Researcher: The target is a DUF2507 domain-containing protein from Bacillaceae: MSGEDNKEQTAGQYGYDLIRNDILRTILGGEHDRLLYWVGKKVARDNPLESVEELISFFQRAEWGQLQRLKEKRSEYIFELTGDWMGRKDRRCYQLEAGFLAETFEVWHEVTTAVTYTQKRNSTIFTVHFDRNDTVNVSD

The starting design is an 83-residue minibinder: DDDITVKVERDGDDIKVTAELDPGERASTIIRLSGDDDYDFDKDAEIEVKAFEYGNYIFAQVSVYNDGDLEESAQKIIKKKKN

Predicted complex (target, then binder):
């Protein structure tokens, strides 16, 4: 085991990664990825945001990484997420962030929304898919 | 709920993933792996495919590993048919 594979960590960052990567996988077991997507949507409901700028700030504050909008198309938006932990040894499951994005955009645009991602060497690309023929009621 | 059956067919950089939840309930998609001009599918690369459902969607995930290290992972959604 090499400590040099990890960026220098504060005690808080170590604790976050321990919960995010080890404890959650142990608790959630075989349903881990599916439940993280659901949890991400729940976290978004509990933390409503009003703009892409607030979304970027939330990602930084939550230690989820640096989020950047890449493209907006009629049926999809594309975001790039980067972070120092990303790479060949990245252990995070990004279903959490995907679910959060899905709920956030579903509320903003009032249409059924799903989010998928592609992991590359040092970034994760999220695609926000809008089903514009399937409107939703977002009343509180 | 653990009854998702996944069939995978490779054509170059395109991977066709077919997921079946129940007999006769089927959806498929094509996942293109490689966002890098130099990356070709290594013949010895390990490919992992996962599928799970959430709501009206099936998420299909394909991951490519070289020597145990993740090279690329991609997801597609498959919308379930309404009965």
């Amino acid at each position: 085991m090499s400590g040099e594979d990890n960026k220098e960590q504060t005690a808080g960052q170590y604790g976050y990664d321990l919960i995010r990567n080890d404890i959650l996988r142990t608790i959630l077991g075989g349903e881990h990825d599916r439940l993280l997507y659901w949890v991400g949507k729940k976290v978004a409901r509990d933390n409503p945001l009003e703009s892409v700028e607030e979304l970027i700030s939330f990602f930084q504050r939550a230690e989820w990484g640096q989020l950047q909008r890449l493209k907006e198309k009629r049926s999809e938006y594309i975001f790039e997420l980067t972070g120092d932990w990303m790479g060949r040894k990245d252990r995070r499951c990004y279903q959490l962030e995907a679910g959060f994005l899905a709920e956030t955009f579903e509320v903003w645009h009032e249409v059924t929304t799903a989010v998928t991602y592609t992991q590359k060497r040092n970034s994760t690309i999220f695609t926000v898919h809008f089903d514009r023929n399937d409107t939703v009621n977002v009343s509180d | 709920d653990d009854d998702i059956t996944v069939k995978v067919e490779r054509d170059g950089d395109d991977i066709k993933v077919t997921a079946e939840l129940d007999p006769g309930e089927r959806a498929s998609t094509i996942i293109r792996l490689s966002g890098d001009d130099d990356y070709d599918f290594d013949k010895d690369a390990e490919i992992e495919v996962k599928a799970f459902e959430y709501g009206n969607y099936i998420f299909a995930q394909v991951s490519v590993y070289n020597d145990g290290d993740l090279e690329e992972s991609a997801q597609k959604i498959i919308k379930k048919k309404k009965n």

Where do they meet?

Modeller: All the structures and binding outcomes here come from computation, and none from experiment. The binder's strand 6 pairs with a target strand, S73 and Q75 making backbone hydrogen bonds to target Q119 and Y117. From strands 4 and 5, binder K50, F52, Y54 and F59 reach a helical target surface that includes D33, R34, Y37 and W38.

Researcher: The first mutant is D2N, in a binder loop with no lasting target contact. What happens?

Modeller: It ranks level with the parent, meaning the best design so far. The asparagine is just as uninvolved, and the change is dropped.

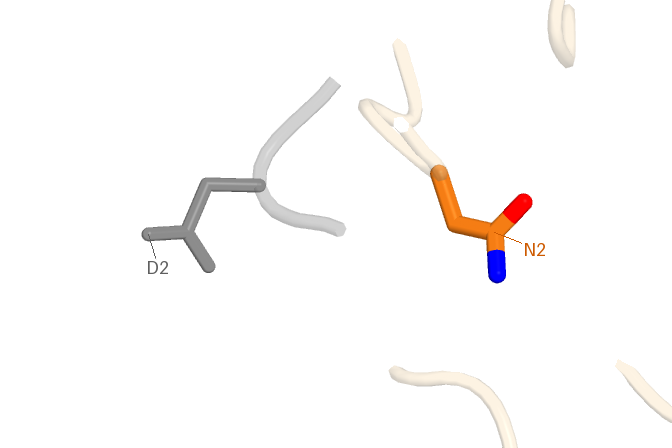
D2N, with the old binder overlaid on the new pose and no target residue near enough to draw; close-ups show old side chains gray, new ones orange and target residues blue. Each close-up shows one of several predicted models, with close polar atoms joined by dashes; the discussion ignores those that don't recur across predictions.

Researcher: What about D1S with E72I? Binder D1 is in a loop off the interface, and E72 on strand 6 grazes target T118 and Q119.

Modeller: This mutant ranks higher and becomes the parent. I72 rests against target T118, while S1 stays free. Binder E71 gains a salt bridge to target R121, and S73 loses its packing against target Q119. Isoleucine suits strands and may fit the threonine's methyl group, though neither change is tested alone.

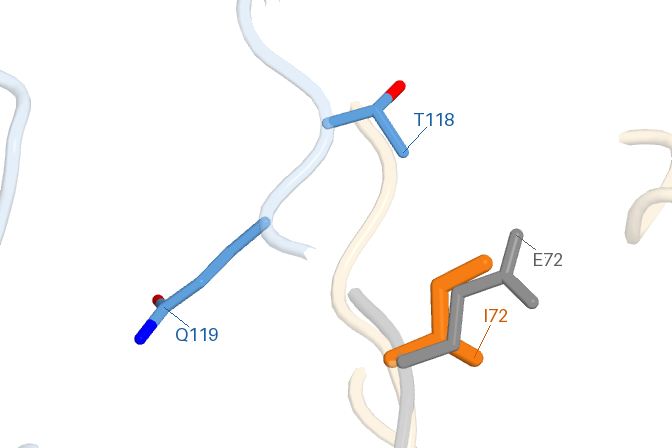
E72I beside target T118 and Q119.

Researcher: Binder Q61, on strand 5, hydrogen-bonds to target Y117. How does Q61E fare?

Modeller: It is predicted to impair binding. The hydrogen bond goes, and the new carboxylate lies near target D33, which probably repels it.

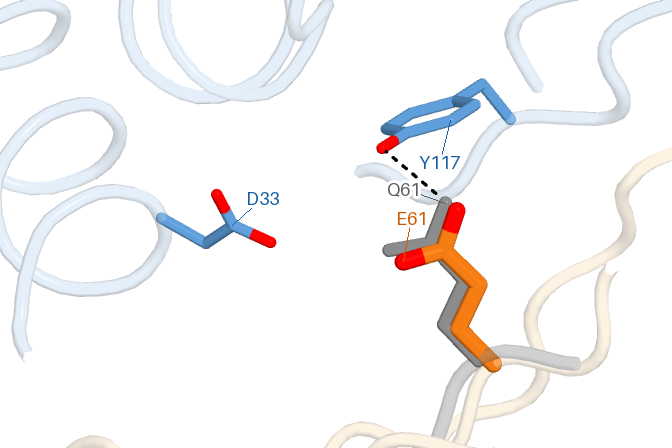
Q61E with target D33 and Y117.

Researcher: And F52E with K76M? Binder F52 lies against target D33, R34 and Q95, while K76 on strand 6 brushes target T116.

Modeller: That ranks far lower, and the binder cannot be placed reliably, so its contacts are unknown. Trading a ring for an acid beside target D33 could be costly, but K76M may contribute too.

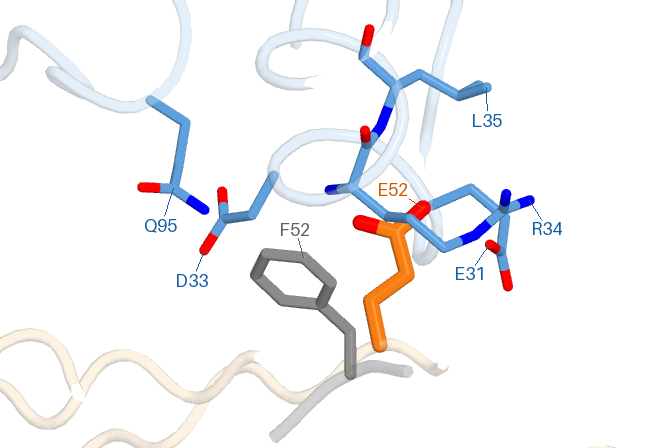
F52E, overlaid on the earlier design's pose, near target D33, R34 and Q95.

Researcher: Suppose that same ring is replaced alone, with F52T?

Modeller: The mutant is expected to be a weaker binder. T52 keeps only target R34. Elsewhere, binder A74 settles against target T118, and binder Y57 leaves target T112. Threonine seems too small to cover the ring's patch.

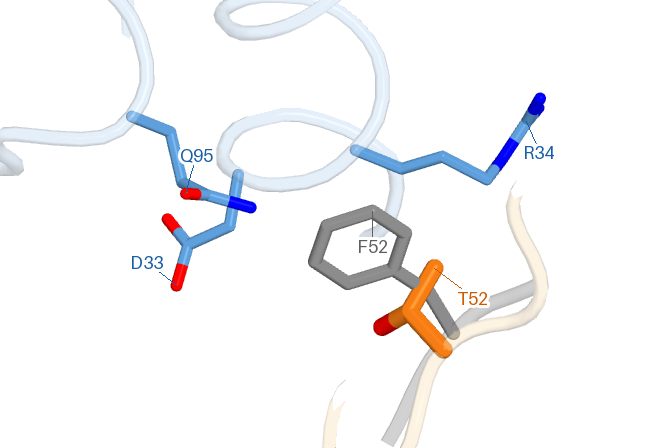
F52T with target D33, R34 and Q95.

Researcher: What about F52Q at that patch, plus D69N? Binder D69, on strand 6, leans on target R88 and K89 and forms a salt bridge with the latter.

Modeller: The pair ranks lower. Q52 only skims target R34, and N69 keeps target R88 but loses K89. Binder A74 again meets target T118. Losing the ring, the salt bridge or both could explain the drop.

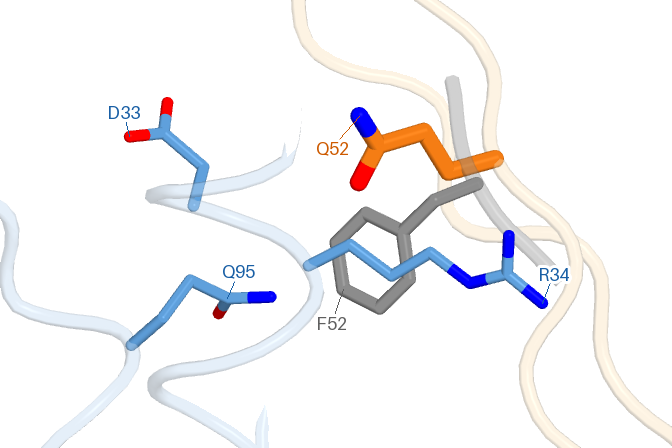
F52Q with target D33, R34 and Q95.

Researcher: K76G removes the binder side chain at the position that brushes target T116. Does it matter?

Modeller: Predicted binding is about the same, so the parent stays. G76 still grazes T116, and binder A74 gains contact with target T118. The lysine appears dispensable.

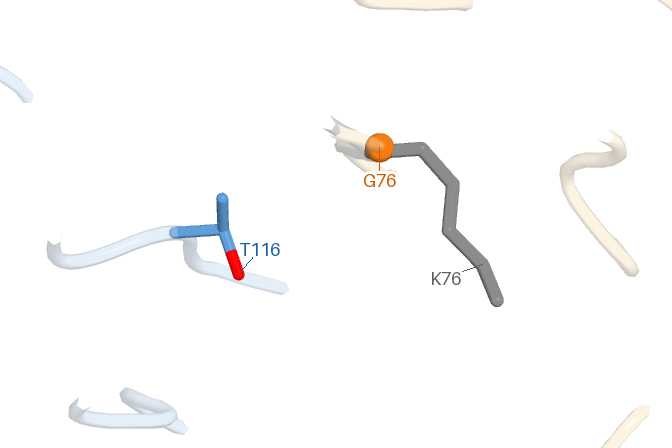
K76G beside target T116.

Researcher: Now the off-interface D2N comes with L70F. Binder L70, on strand 6, sits against target Q119.

Modeller: The ranking hardly moves, and neither change is kept. F70 retains Q119 and adds packing and a backbone hydrogen bond with target R88, to no evident benefit. N2 remains off the interface.

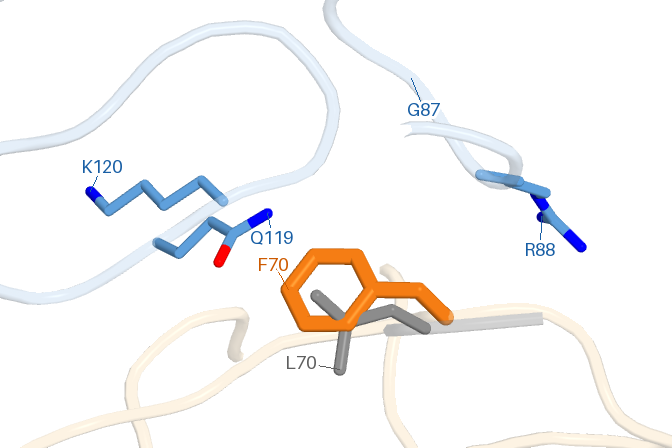
L70F among target G87, R88, Q119 and K120.

Researcher: Binder K50 forms a salt bridge with target D33. What does K50E do?

Modeller: It is predicted to impair binding. An acid now faces an acid, so attraction probably turns to repulsion, echoing Q61E near the same aspartate.

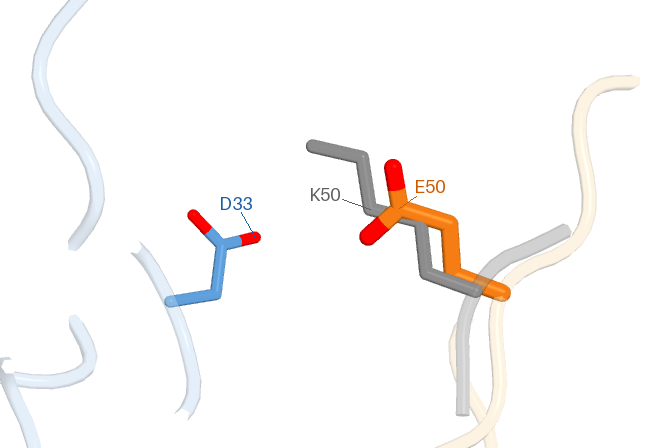
K50E beside target D33.

Researcher: And L70F alone, replacing the leucine against target Q119?

Modeller: It ties with the parent, which stays. The ring meets target R88, Q119 and K120, the backbone bond to R88 appears again, and binder D38 gains a backbone hydrogen bond to target R121. A broader interface does not necessarily rank higher.

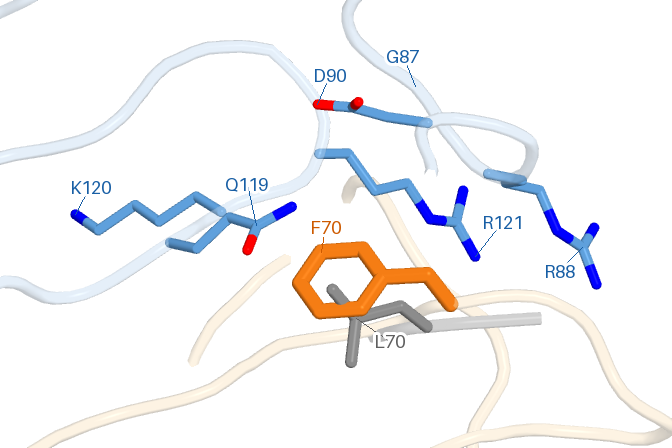
L70F with nearby target residues, including R88, Q119, K120 and R121.

Researcher: How about E53P with F59Y? Binder E53, on strand 4, lightly touches target R34, and F59 rests on target Y37 and T116.

Modeller: This is expected to be a weaker binder. Y59 keeps those contacts and adds a hydrogen bond to target Y37, but P53 has no lasting contact, and binder Y57 loses target T112 and A114. Proline lacks a backbone NH and may distort the strand, although the two changes' effects cannot be separated.

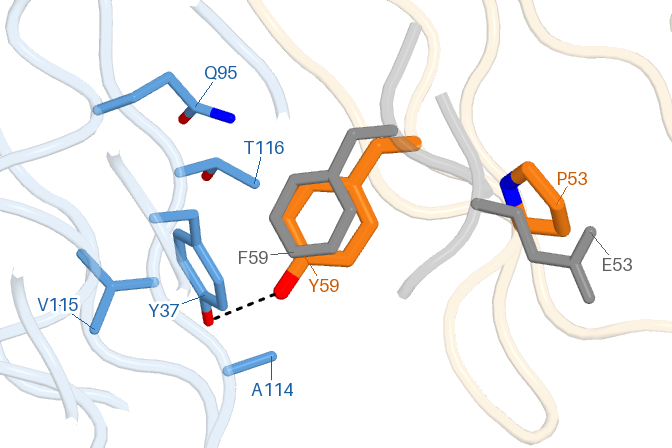
F59Y and E53P, with target Y37, Q95, A114, V115 and T116.

Researcher: Binder S73 pairs with target Q119 through the backbone. What comes of S73I?

Modeller: It ranks about the same and is not kept. I73 holds the pairing and adds packing against Q119. Binder L70 gains a backbone bond with target R88, while binder Q61 loses its bond to target Y117. The gains and the loss may cancel.

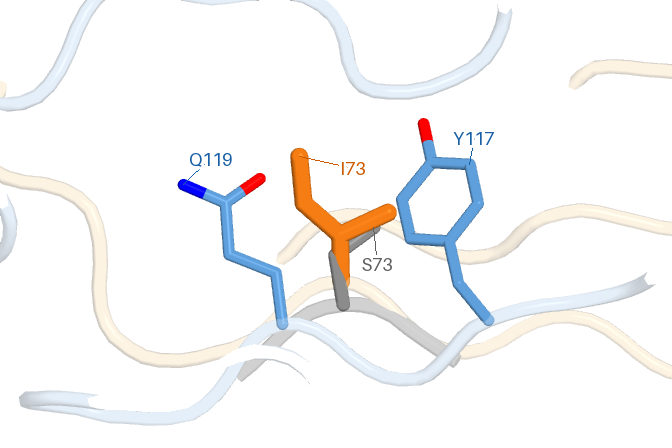
S73I with target Y117 and Q119.

Researcher: Back at binder K76, with its glancing contact to target T116, what does K76Y give?

Modeller: It ranks far lower, with no dependable model of the complex. Since glycine is tolerated, the added bulk is a likelier cause than the lost charge, but there are no contacts to confirm that.

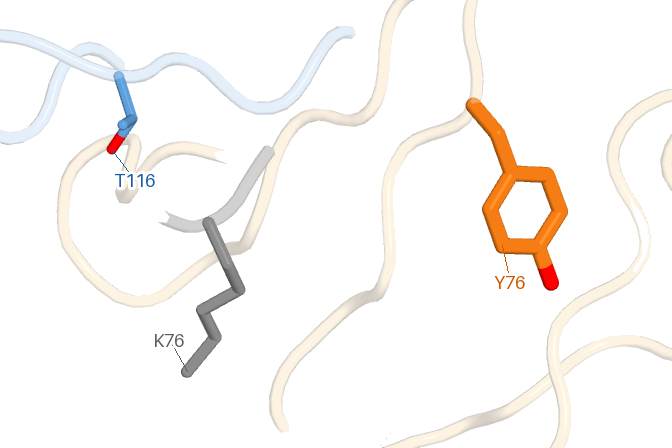
K76Y, overlaid on the earlier design's pose, beside target T116.

Researcher: Take K50A with F52L. The lysine bridges to target D33, and the ring covers target D33, R34 and Q95.

Modeller: Together they are predicted to impair binding severely. A50 makes no stable contact, and L52 only just reaches D33 and Q95. Weakening neighbouring anchors together probably explains it, though each one's share is unknown.

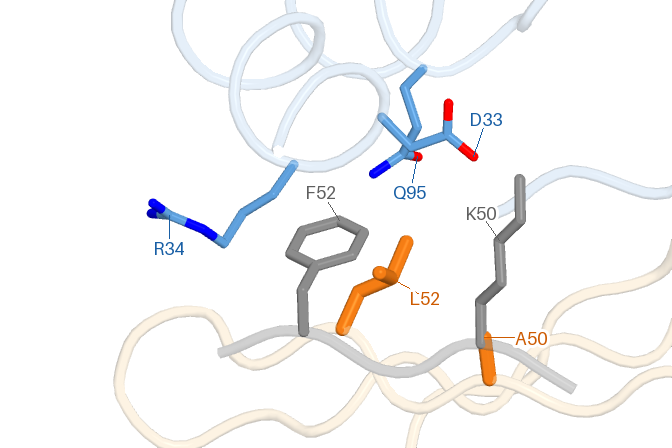
F52L and K50A, with target D33, R34 and Q95.

Researcher: Binder Y54 nestles against target Y37, W38 and K41. What about Y54D?

Modeller: It ranks lower. D54 still touches Y37 and forms a salt bridge with K41, and binder D38 gains a backbone hydrogen bond to target R121. Contact with target W38 is lost, however, and a charge pair apparently cannot replace the aromatic packing.

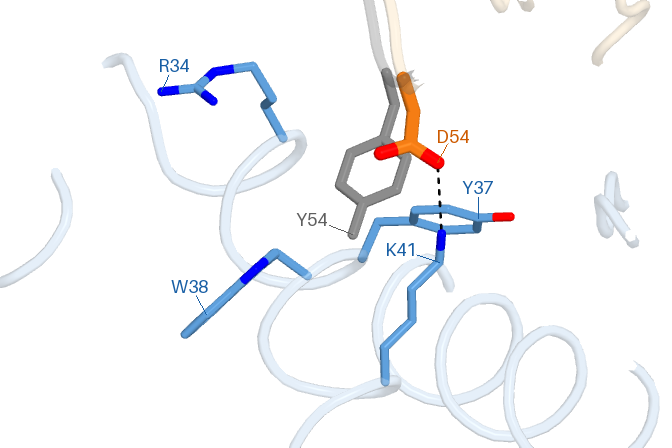
Y54D among target R34, Y37, W38 and K41.

Researcher: In the parent, A74 on strand 6 skims target Y117 and T118. How does A74K do?

Modeller: It is expected to be a stronger binder and becomes the parent. K74 lies against target T118, so its long hydrocarbon stem probably supplies packing that alanine offers only marginally.

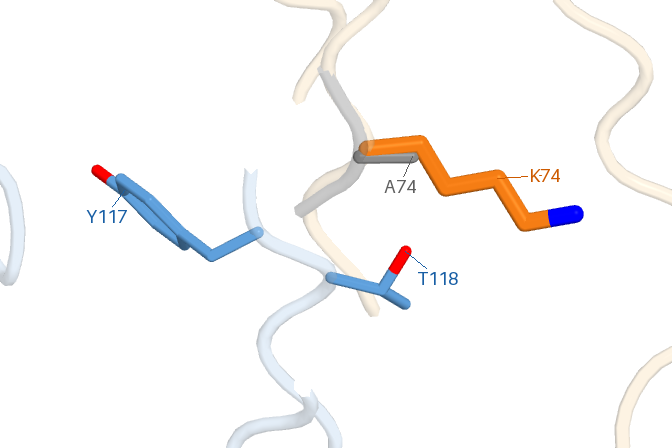
A74K with target Y117 and T118.

Researcher: And E53V, at the strand 4 position that lightly touches target R34?

Modeller: It is predicted to improve binding and is carried forward. V53 also only grazes R34, so the contacts don't explain the gain. Valine favors strands and may steady the one bearing binder F52 and Y54, which would also fit the lower rank of the proline-containing mutant.

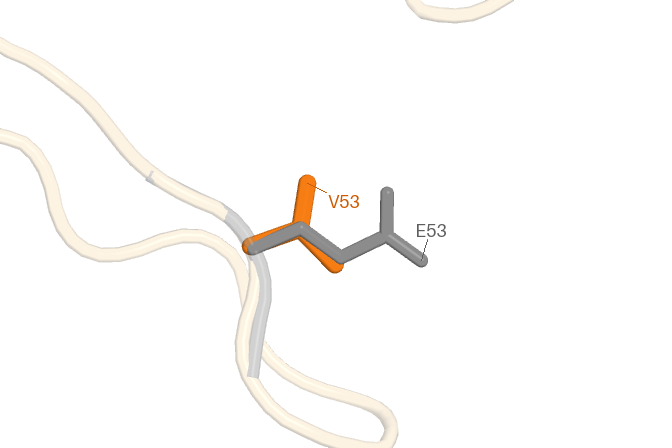
E53V, with no target residue near enough to draw.

Researcher: What does S73A do, where the binder's backbone pairs with target Q119?

Modeller: That mutant ranks lower, so serine stays. The backbone bond survives, leaving no explanation in the contacts. The missing hydroxyl alone is an unlikely cause, since isoleucine is tolerated here in an earlier parent.

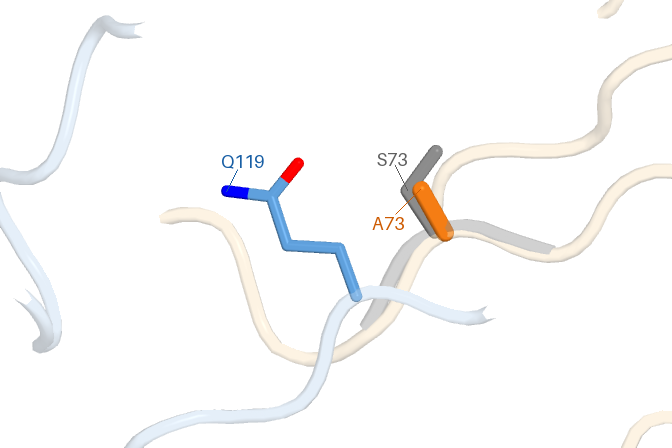
S73A beside target Q119.

Researcher: Which design is best overall?

Modeller: The one carrying D1S, E53V, E72I and A74K. It ranks far higher than the start, and its interface is predicted with confidence: SDDITVKVERDGDDIKVTAELDPGERASTIIRLSGDDDYDFDKDAEIEVKAFVYGNYIFAQVSVYNDGDLEISKQKIIKKKKN

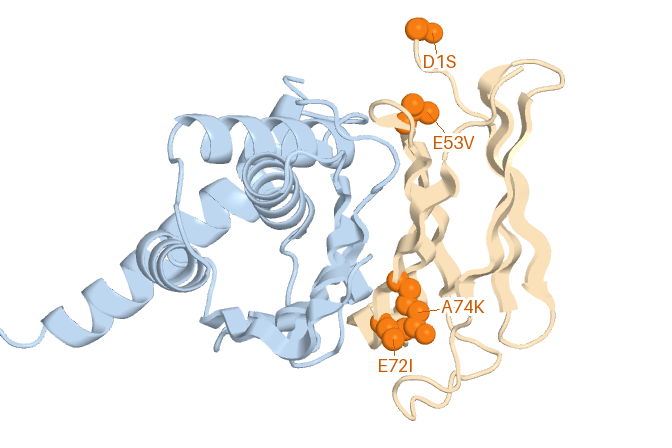
The final complex, with the target pale blue, the binder pale orange and side chains that differ from the start as orange spheres.

Researcher: So what does this target want from a binder?

Modeller: The predictions favor a strand that pairs with target Y117 and Q119 through binder positions 75 and 73, with hydrocarbon from I72 and K74 against target T118. They favor aromatic rings on the helical surface, with F52 over target D33, R34 and Q95, and Y54 against target Y37, W38 and K41. Between those rings a strand-forming valine is preferred, and at position 50 a positive charge facing target D33.

The modelled interface also keeps binder Q61 hydrogen-bonded to target Y117 and binder F59 against target Y37 and T116. Salt bridges join binder D37, D69, E71 and K79 to target loops, though none of these is tested alone.

The predictions argue against acids near target D33, smaller side chains in place of F52 or Y54, tyrosine at binder position 76, alanine at 73 and, less certainly, proline in strand 4.